# Building a minibinder against a DeoR-like sensor domain: the interface, mutation by mutation

## The starting design and how it sits

The target is the C-terminal sensor domain of a DeoR-like transcriptional repressor from Staphylococcus. The binder is a 68-residue minibinder with a short N-terminal strand, a loop and two helices. Everything here about structure or binding was computed, not measured, so whether any of these designs really binds is unknown.

Target sequence: MRASDKVLQEKIATIADNDIIAFDNHPVSYRVIDTLNQNNTKISVVSYSTDIIHYAAKNTNFNIIIPTGQVNSTFHVVIGETVCDTFKKYQIKQYYLSAPYQMNKALFQTYEEVAQIQHTLFNSADSIYLMNYPEIITSFDEEQYYKVGELS

Starting design: KKVKYFFDPDSIPELYEDLLRAIDEFLSNRDRDPEEMEDQLREVREKLRELRNAIEHFILELEEREEQ

Structure prediction before any mutation:
Amino acid sequence: MRASDKVLQEKIATIADNDIIAFDNHPVSYRVIDTLNQNNTKISVVSYSTDIIHYAAKNTNFNIIIPTGQVNSTFHVVIGETVCDTFKKYQIKQYYLSAPYQMNKALFQTYEEVAQIQHTLFNSADSIYLMNYPEIITSFDEEQYYKVGELS
Amino acid sequence: KKVKYFFDPDSIPELYEDLLRAIDEFLSNRDRDPEEMEDQLREVREKLRELRNAIEHFILELEEREEQ
């Protein structure tokens, strides 16, 4: 049993049938989906990741909310302003977030179209669980960074 | 709303084990399929980055506590 399995059980303990859970593409997301499926907790999955959508469709009977938009085949994501419009319609209980960068007390993404979607989900969800440790950066001089949300 | 980390600094040994497993899988398959080998190497890089970032966050947390 992994040391983080206890943490996973604590995070999902309040999830009930028909709750709406949003996922970025990250190994933790797959563990959460698998555990909820094994527990017969039938959720609605929200994601802009085509990998998450495919996995949930193949391996579960969960309801899957697919956004309107265009697929970016390099990053395996659905993008476009219509993605944000789709997700704003839902009361999202938990968002499992993966963000590559942190500066001060804010999270950043280098791909603007993904950052816009992540920002929408960040603001829509009741609870945010950061699945990774972002790289800590000290300046914006070397690359454009797009804000996802504040840590606090 | 407050963002909560899924992992905490006590997860560092688990992240290290994840990196070792990724390396073992890459080395076991490195001569078989170029596409699969590329994916496995990418996973090794990702696990290494995750472990480094976790350690850096832990160091930052300790430094912030000492300044309080």

The binder's strand, residues 3 to 5, ran alongside the target strand containing Ile128 and Leu130, with backbone hydrogen bonds between them. Before it, the side chain of binder Lys1 hydrogen-bonded to the backbone of target Phe122, Asn123 and Ala125. After it, binder Phe6 and Phe7 packed against a patch including target Val7, Leu8, Lys11 and Val28. In helix 1, binder Glu14 and Asp18 faced target Arg2. In helix 2, binder Glu50, Asn53, Ala54 and His57 lay around target Tyr133.

Each mutant below was built on the parent sequence, meaning the best design up to that point.

## Helix 1 and the loop before it

The first mutant carried E14N, near the start of helix 1. It was predicted to impair binding, so the parent sequence stayed as it was. Binder Glu14 had formed salt bridges with target Arg2 and Arg31 and hydrogen bonds to Ser4 and to the backbone of Ala3 and Ser4. Asn14 kept only a marginal contact with Ala3. The likely reason is charge: asparagine is neutral and cannot form a salt bridge with arginine.

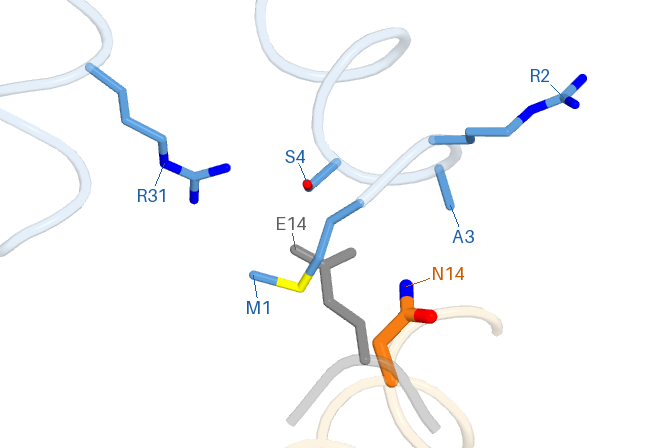
E14N, with the old side chain in gray, the new one in orange and target residues Met1, Arg2, Ala3, Ser4 and Arg31 in blue. Here and below, any dashes link polar atoms that lie close in one sampled model; the text counts only contacts that most of the models share.

Next came F6H, in the loop after the strand. This mutation was expected to hurt binding and was not kept. Phe6 had packed on target Val7, Leu8, Lys11 and Val28, while His6 reached only Val7. The neighboring backbone pairing with target Leu130 was lost as well. Histidine is smaller and more polar than phenylalanine, which probably suits this largely greasy patch less well.

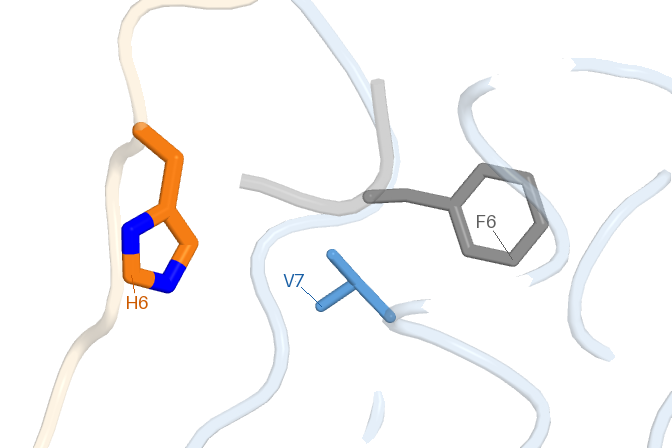
F6H beside target Val7, with the old binder laid onto the new pose.

Another mutant combined E14M + A54E, one mutation in each helix. Binding was predicted to be much impaired, and neither was carried forward. The binder shifted on the target. Met14 packed on target Pro27 and Arg31 in place of Glu14's polar contacts, and Glu54 swapped Ala54's packing on Tyr133 for a hydrogen bond to that residue's backbone. Binder Asp8 and Asp10 picked up new salt bridges with target Arg31 and Arg2, evidently without making up the loss. Methionine's lack of charge may have contributed, but the two mutations cannot be separated.

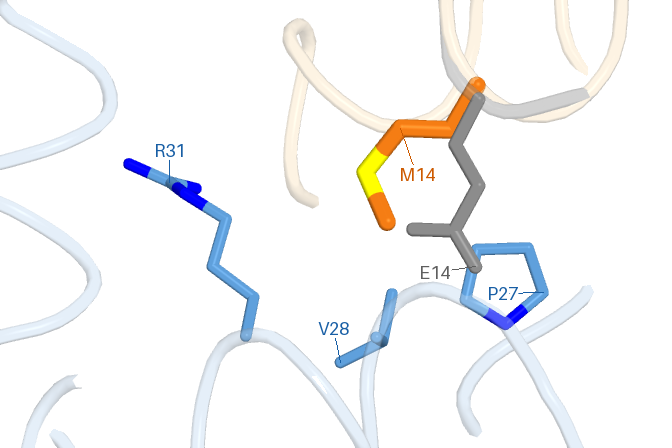
E14M near target residues Pro27, Val28 and Arg31, with the old binder laid onto the new pose.

## The edge strand and its flanks

V3G + K4F altered two neighboring strand positions. The pair was predicted to impair binding, leaving the parent sequence unchanged. Val3 had packed on target Phe122, Ile128 and Leu151, and Gly3 barely reached them. Phe4 packed on target Ile128 and Tyr129, but position 4 lost its backbone hydrogen bonds to Ile128 and Leu130. Glycine has no side chain to fill the space valine left, a plausible part of the cause, though the share of each mutation is unknown.

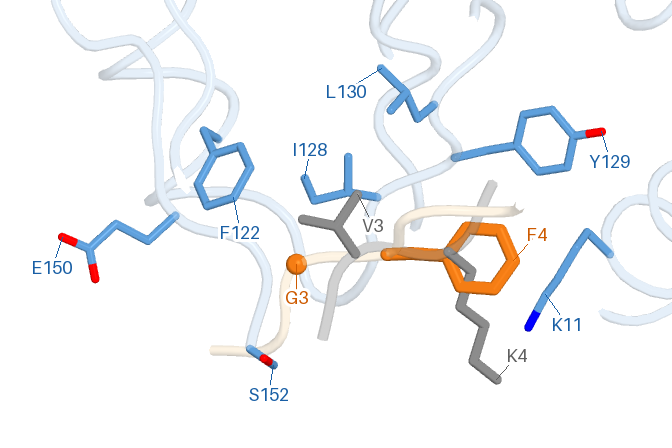
V3G and K4F near target residues Lys11, Phe122, Ile128, Tyr129, Leu130, Glu150 and Ser152.

The next mutant joined F6L + E14D + L15F, spanning the loop and helix 1. It was predicted to improve binding, and all three mutations entered the parent sequence. Leu6 still packed on target Val7, Leu8 and Lys11, lost Val28, and gained Tyr129 and Met131. Asp14 kept the salt bridge with Arg2 and the hydrogen bonds around Ala3 and Ser4, but gave up Arg31. Position 15, previously without a steady contact, now packed a phenylalanine on target Tyr133. That new aromatic contact may have helped, but no mutant tested these changes one at a time.

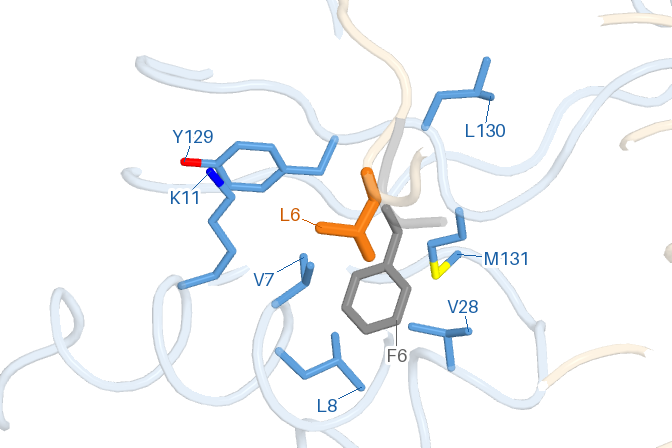
F6L near target residues Val7, Leu8, Lys11, Val28, Tyr129, Leu130 and Met131.

K1D + Y5F followed, at the N-terminus and in the strand. Together they were expected to help binding, and both were kept. Asp1 lost nearly all the contacts of Lys1, yet binder Lys2 took over the hydrogen bonds to the backbone of target Phe122, Asn123 and Ala125. Phe5 gave up Tyr5's hydrogen bond to target Gln102 and its packing on Leu151, while still packing on Leu130, Tyr133 and Pro134. Phenylalanine keeps the aromatic ring without the hydroxyl, which may suit this mostly nonpolar contact. The gain belongs to the pair, not to either mutation alone.

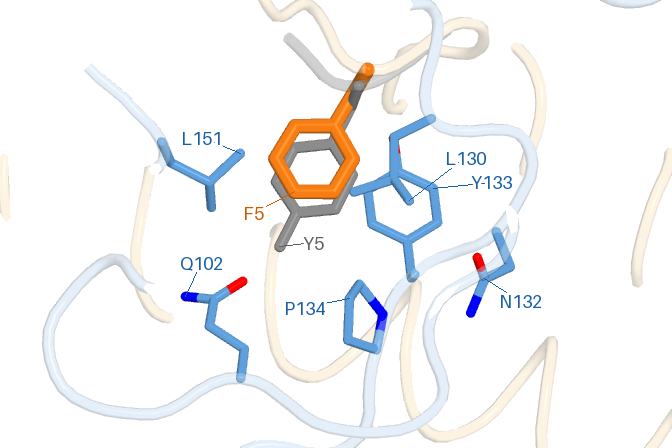
Y5F near target residues Gln102, Leu130, Asn132, Tyr133, Pro134 and Leu151.

## Helix 1 beside Arg2, helix 2 beside Tyr133

S11T + M37V placed one mutation in each helix. The mutant was predicted to impair binding and was set aside. Thr11 packed on target Ala3 as well as Ser4, which Ser11 already touched, and residue 37 met nothing on the target before or after. Elsewhere, binder Arg52 lost its salt bridge with target Glu135. The local contacts do not explain the outcome.

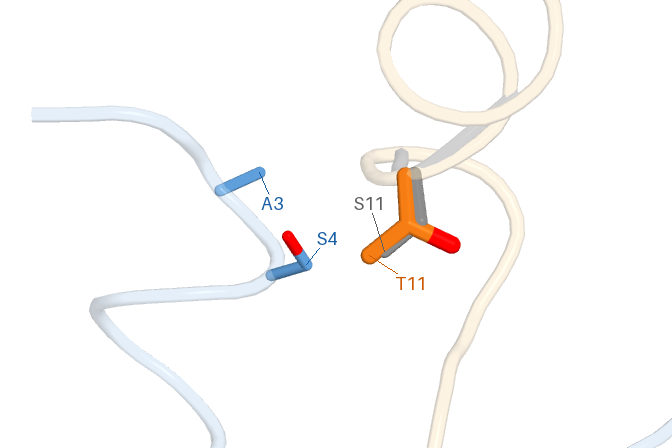
S11T near target residues Ala3 and Ser4.

S11T returned with E43N + L62R, both in helix 2. Binding was again expected to suffer, so the parent sequence stood. Thr11 gained the same contact with target Ala3, and positions 43 and 62 had no steady target contact in either form. Binder Glu17 lost its salt bridge with target Arg2, and that lost charge pairing is one possible contributor.

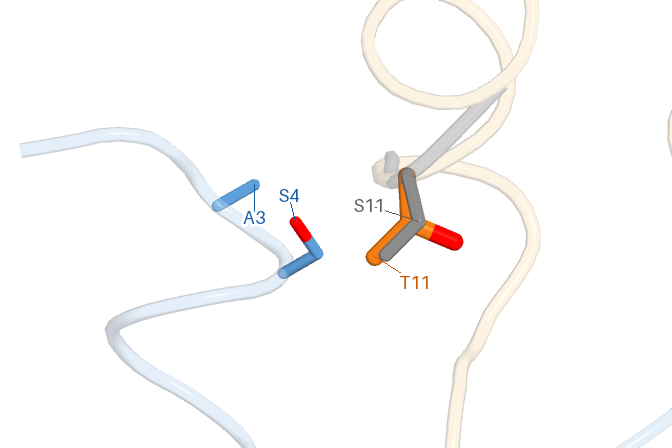
S11T, from the mutant that also carried E43N and L62R, near target residues Ala3 and Ser4.

E17R + E56F + H57L changed three helix positions facing the target. This mutant was predicted to impair binding severely, and none of it was kept. The model settled on no reliable placement, so its new contacts cannot be read. In the parent sequence, Glu17 paired with target Arg2, Glu56 packed on Ile136 and His57 packed on Tyr133. Arginine at position 17 would set like charges near each other, a probable problem, but the three effects are entangled.

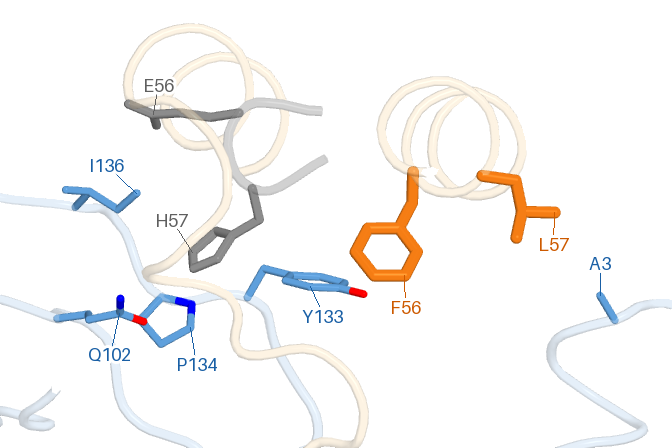
E56F and H57L near target residues Ala3, Gln102, Tyr133, Pro134 and Ile136, with the mutant laid onto the earlier design's pose.

D14Y + E56N went back to the Arg2 contact and to helix 2. The combination was predicted to impair binding and was dropped. Tyr14 packed on target Ala3 and Ser4 but lost Asp14's salt bridge with Arg2 and its hydrogen bonds, while Asn56 made only slight contact with Ile136. Tyrosine carries no negative charge to offer an arginine, the likeliest weakness here, although E56N may have contributed.

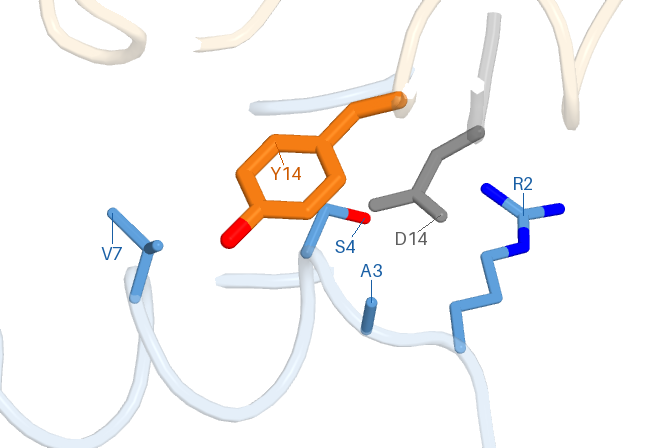
D14Y near target residues Arg2, Ala3, Ser4 and Val7.

## The strand's aromatic position and the far part of helix 2

F5W + P9W put tryptophan in the strand and at the start of helix 1. Predicted binding was essentially unchanged, so neither mutation was adopted. Trp5 kept Phe5's packing on target Leu130, Tyr133 and Pro134 and added Asn132 and Leu151. Trp9 made no steady contact, and binder Phe15 lost its packing on Tyr133. The larger ring's extra contacts may simply have been offset by losses elsewhere.

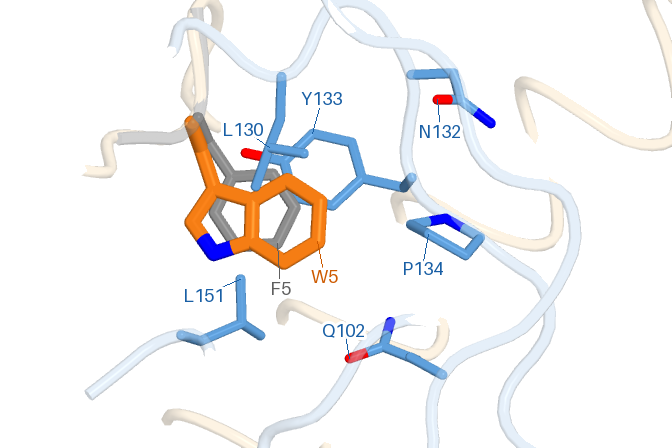
F5W near target residues Gln102, Leu130, Asn132, Tyr133, Pro134 and Leu151.

L48R was a single mutation in helix 2. It was predicted to improve binding, and Arg48 joined the parent sequence. Neither Leu48 nor Arg48 had a steady target contact. Binder His57 gained a hydrogen bond to target Gln102, while Arg52 lost its salt bridge with Glu135 and Glu56 its packing on Ile136. This mixed exchange does not clearly explain the gain.

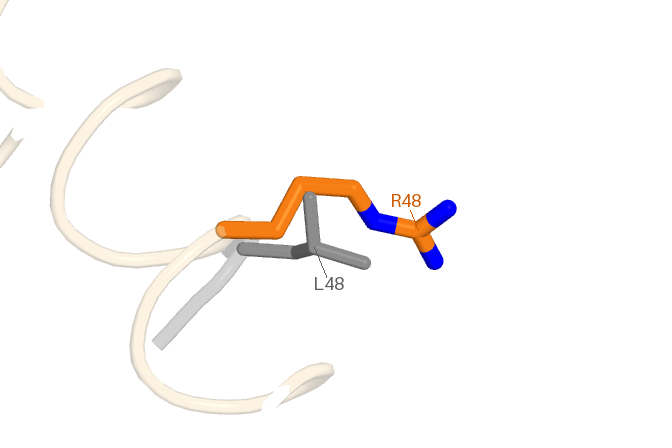
L48R, with no target residue close enough to be drawn.

## Strand, loop and helices revisited

S11T + R21N paired the familiar threonine with another helix 1 mutation. The result was expected to hurt binding, and the parent sequence was retained. Arg21 had sat near target Arg2, so removing its like charge might have seemed favorable. Asn21 made no steady contact, however, and binder His57 lost its hydrogen bond to Gln102. The contacts leave the cause open.

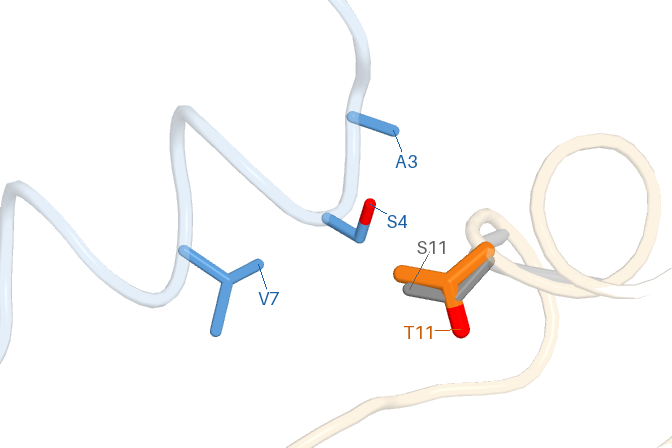
S11T, from the mutant that also carried R21N, near target residues Ala3, Ser4 and Val7.

V3L + H57M + L60Y touched the strand and helix 2. Binding was predicted to be impaired, and the three were discarded. Leu3 packed on the same target residues as Val3, and Tyr60 still packed on Ile136. Met57 kept the packing on Tyr133 but not the hydrogen bond to Gln102, which methionine's nonpolar side chain is poorly suited to replace. That is the clearest local loss, though not an isolated one.

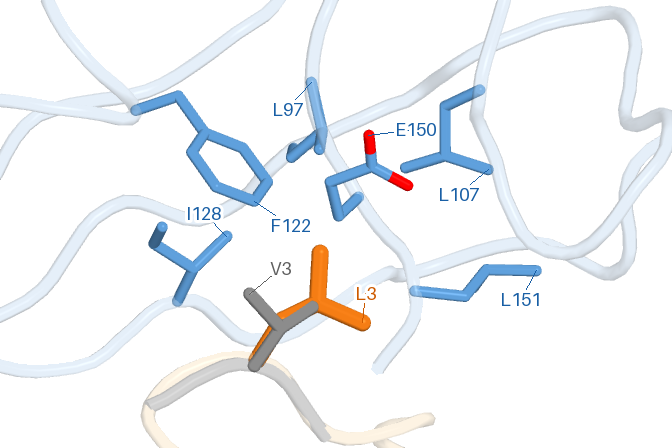
V3L near target residues Leu97, Leu107, Phe122, Ile128, Glu150 and Leu151.

F7N + N53D + E64Y changed the loop and two helix 2 positions. A large loss of binding was predicted, and no mutation was retained. Asn7 lost Phe7's packing on target Ser4 and Val28, along with the backbone hydrogen bond to Tyr133. Asp53 no longer hydrogen-bonded to the backbone of Tyr133, and Tyr64 lost Glu64's salt bridge with Lys105. Trading a large aromatic for a small polar side chain at position 7 probably hurt, but all three positions lost contacts.

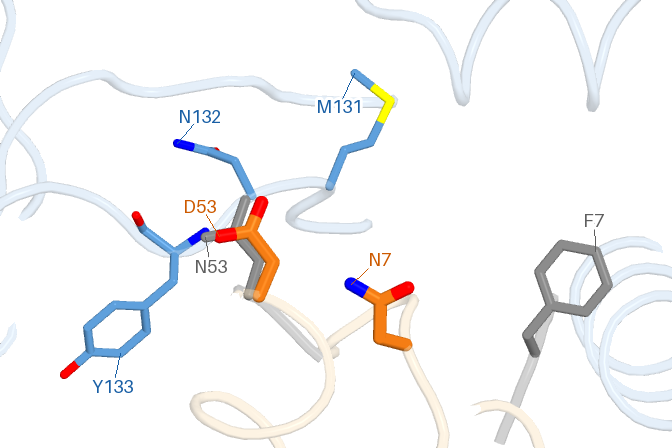
F7N and N53D near target residues Met131, Asn132 and Tyr133, with the old binder laid onto the new pose.

S11T + F58A combined a helix 1 mutation with one in helix 2. The mutant was predicted to impair binding, and the parent sequence remained in place. Thr11 again added target Ala3, while position 58 had no steady target contact in either form. Nothing at the interface accounts for the drop.

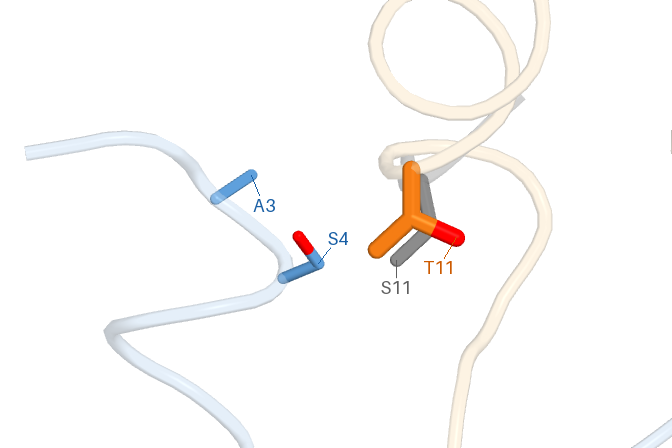
S11T, from the mutant that also carried F58A, near target residues Ala3 and Ser4.

The best design overall was therefore the parent sequence with L48R, which also carried K1D, Y5F, F6L, E14D and L15F. It was predicted to bind far better than the starting design.

Final design: DKVKFLFDPDSIPDFYEDLLRAIDEFLSNRDRDPEEMEDQLREVREKRRELRNAIEHFILELEEREEQ

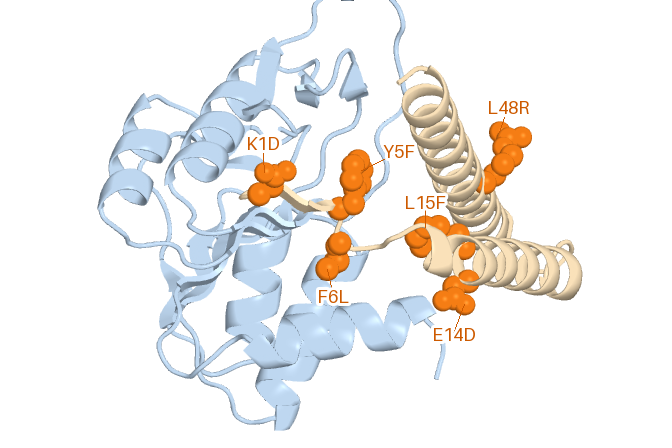
The whole final complex, with the target in pale blue, the binder in pale orange and the side chains that differ from the start as orange spheres.

## What this target wants from a binder

The predictions favor an acid at binder position 14, facing target Arg2, Ala3 and Ser4. Glutamate and aspartate both served, asparagine alone was worse, and methionine and tyrosine appeared only in weaker combinations. Acids at 17 and 18 also pair with Arg2, so added positive charge there looks risky.

Position 6 favors a nonpolar side chain, phenylalanine or leucine, over histidine. Position 7 appears to want phenylalanine, and position 3 a side chain with some bulk, such as valine, though both lessons come from combined mutations. Position 5 tolerates any of the large aromatics, and a lysine near the N-terminus can reach the backbone around target Phe122 to Ala125.

Around target Tyr133, the favored set is Phe15, Asn53 and His57, with His57 also reaching Gln102 and Glu64 pairing with Lys105 nearby. Serine is the safer choice at 11: every mutant with threonine there was predicted to be worse, despite the added contact, but never with threonine alone. Arg48 was favored on its own for reasons the contacts do not show, a reminder that touching more of the target is not the same as being predicted to bind it better.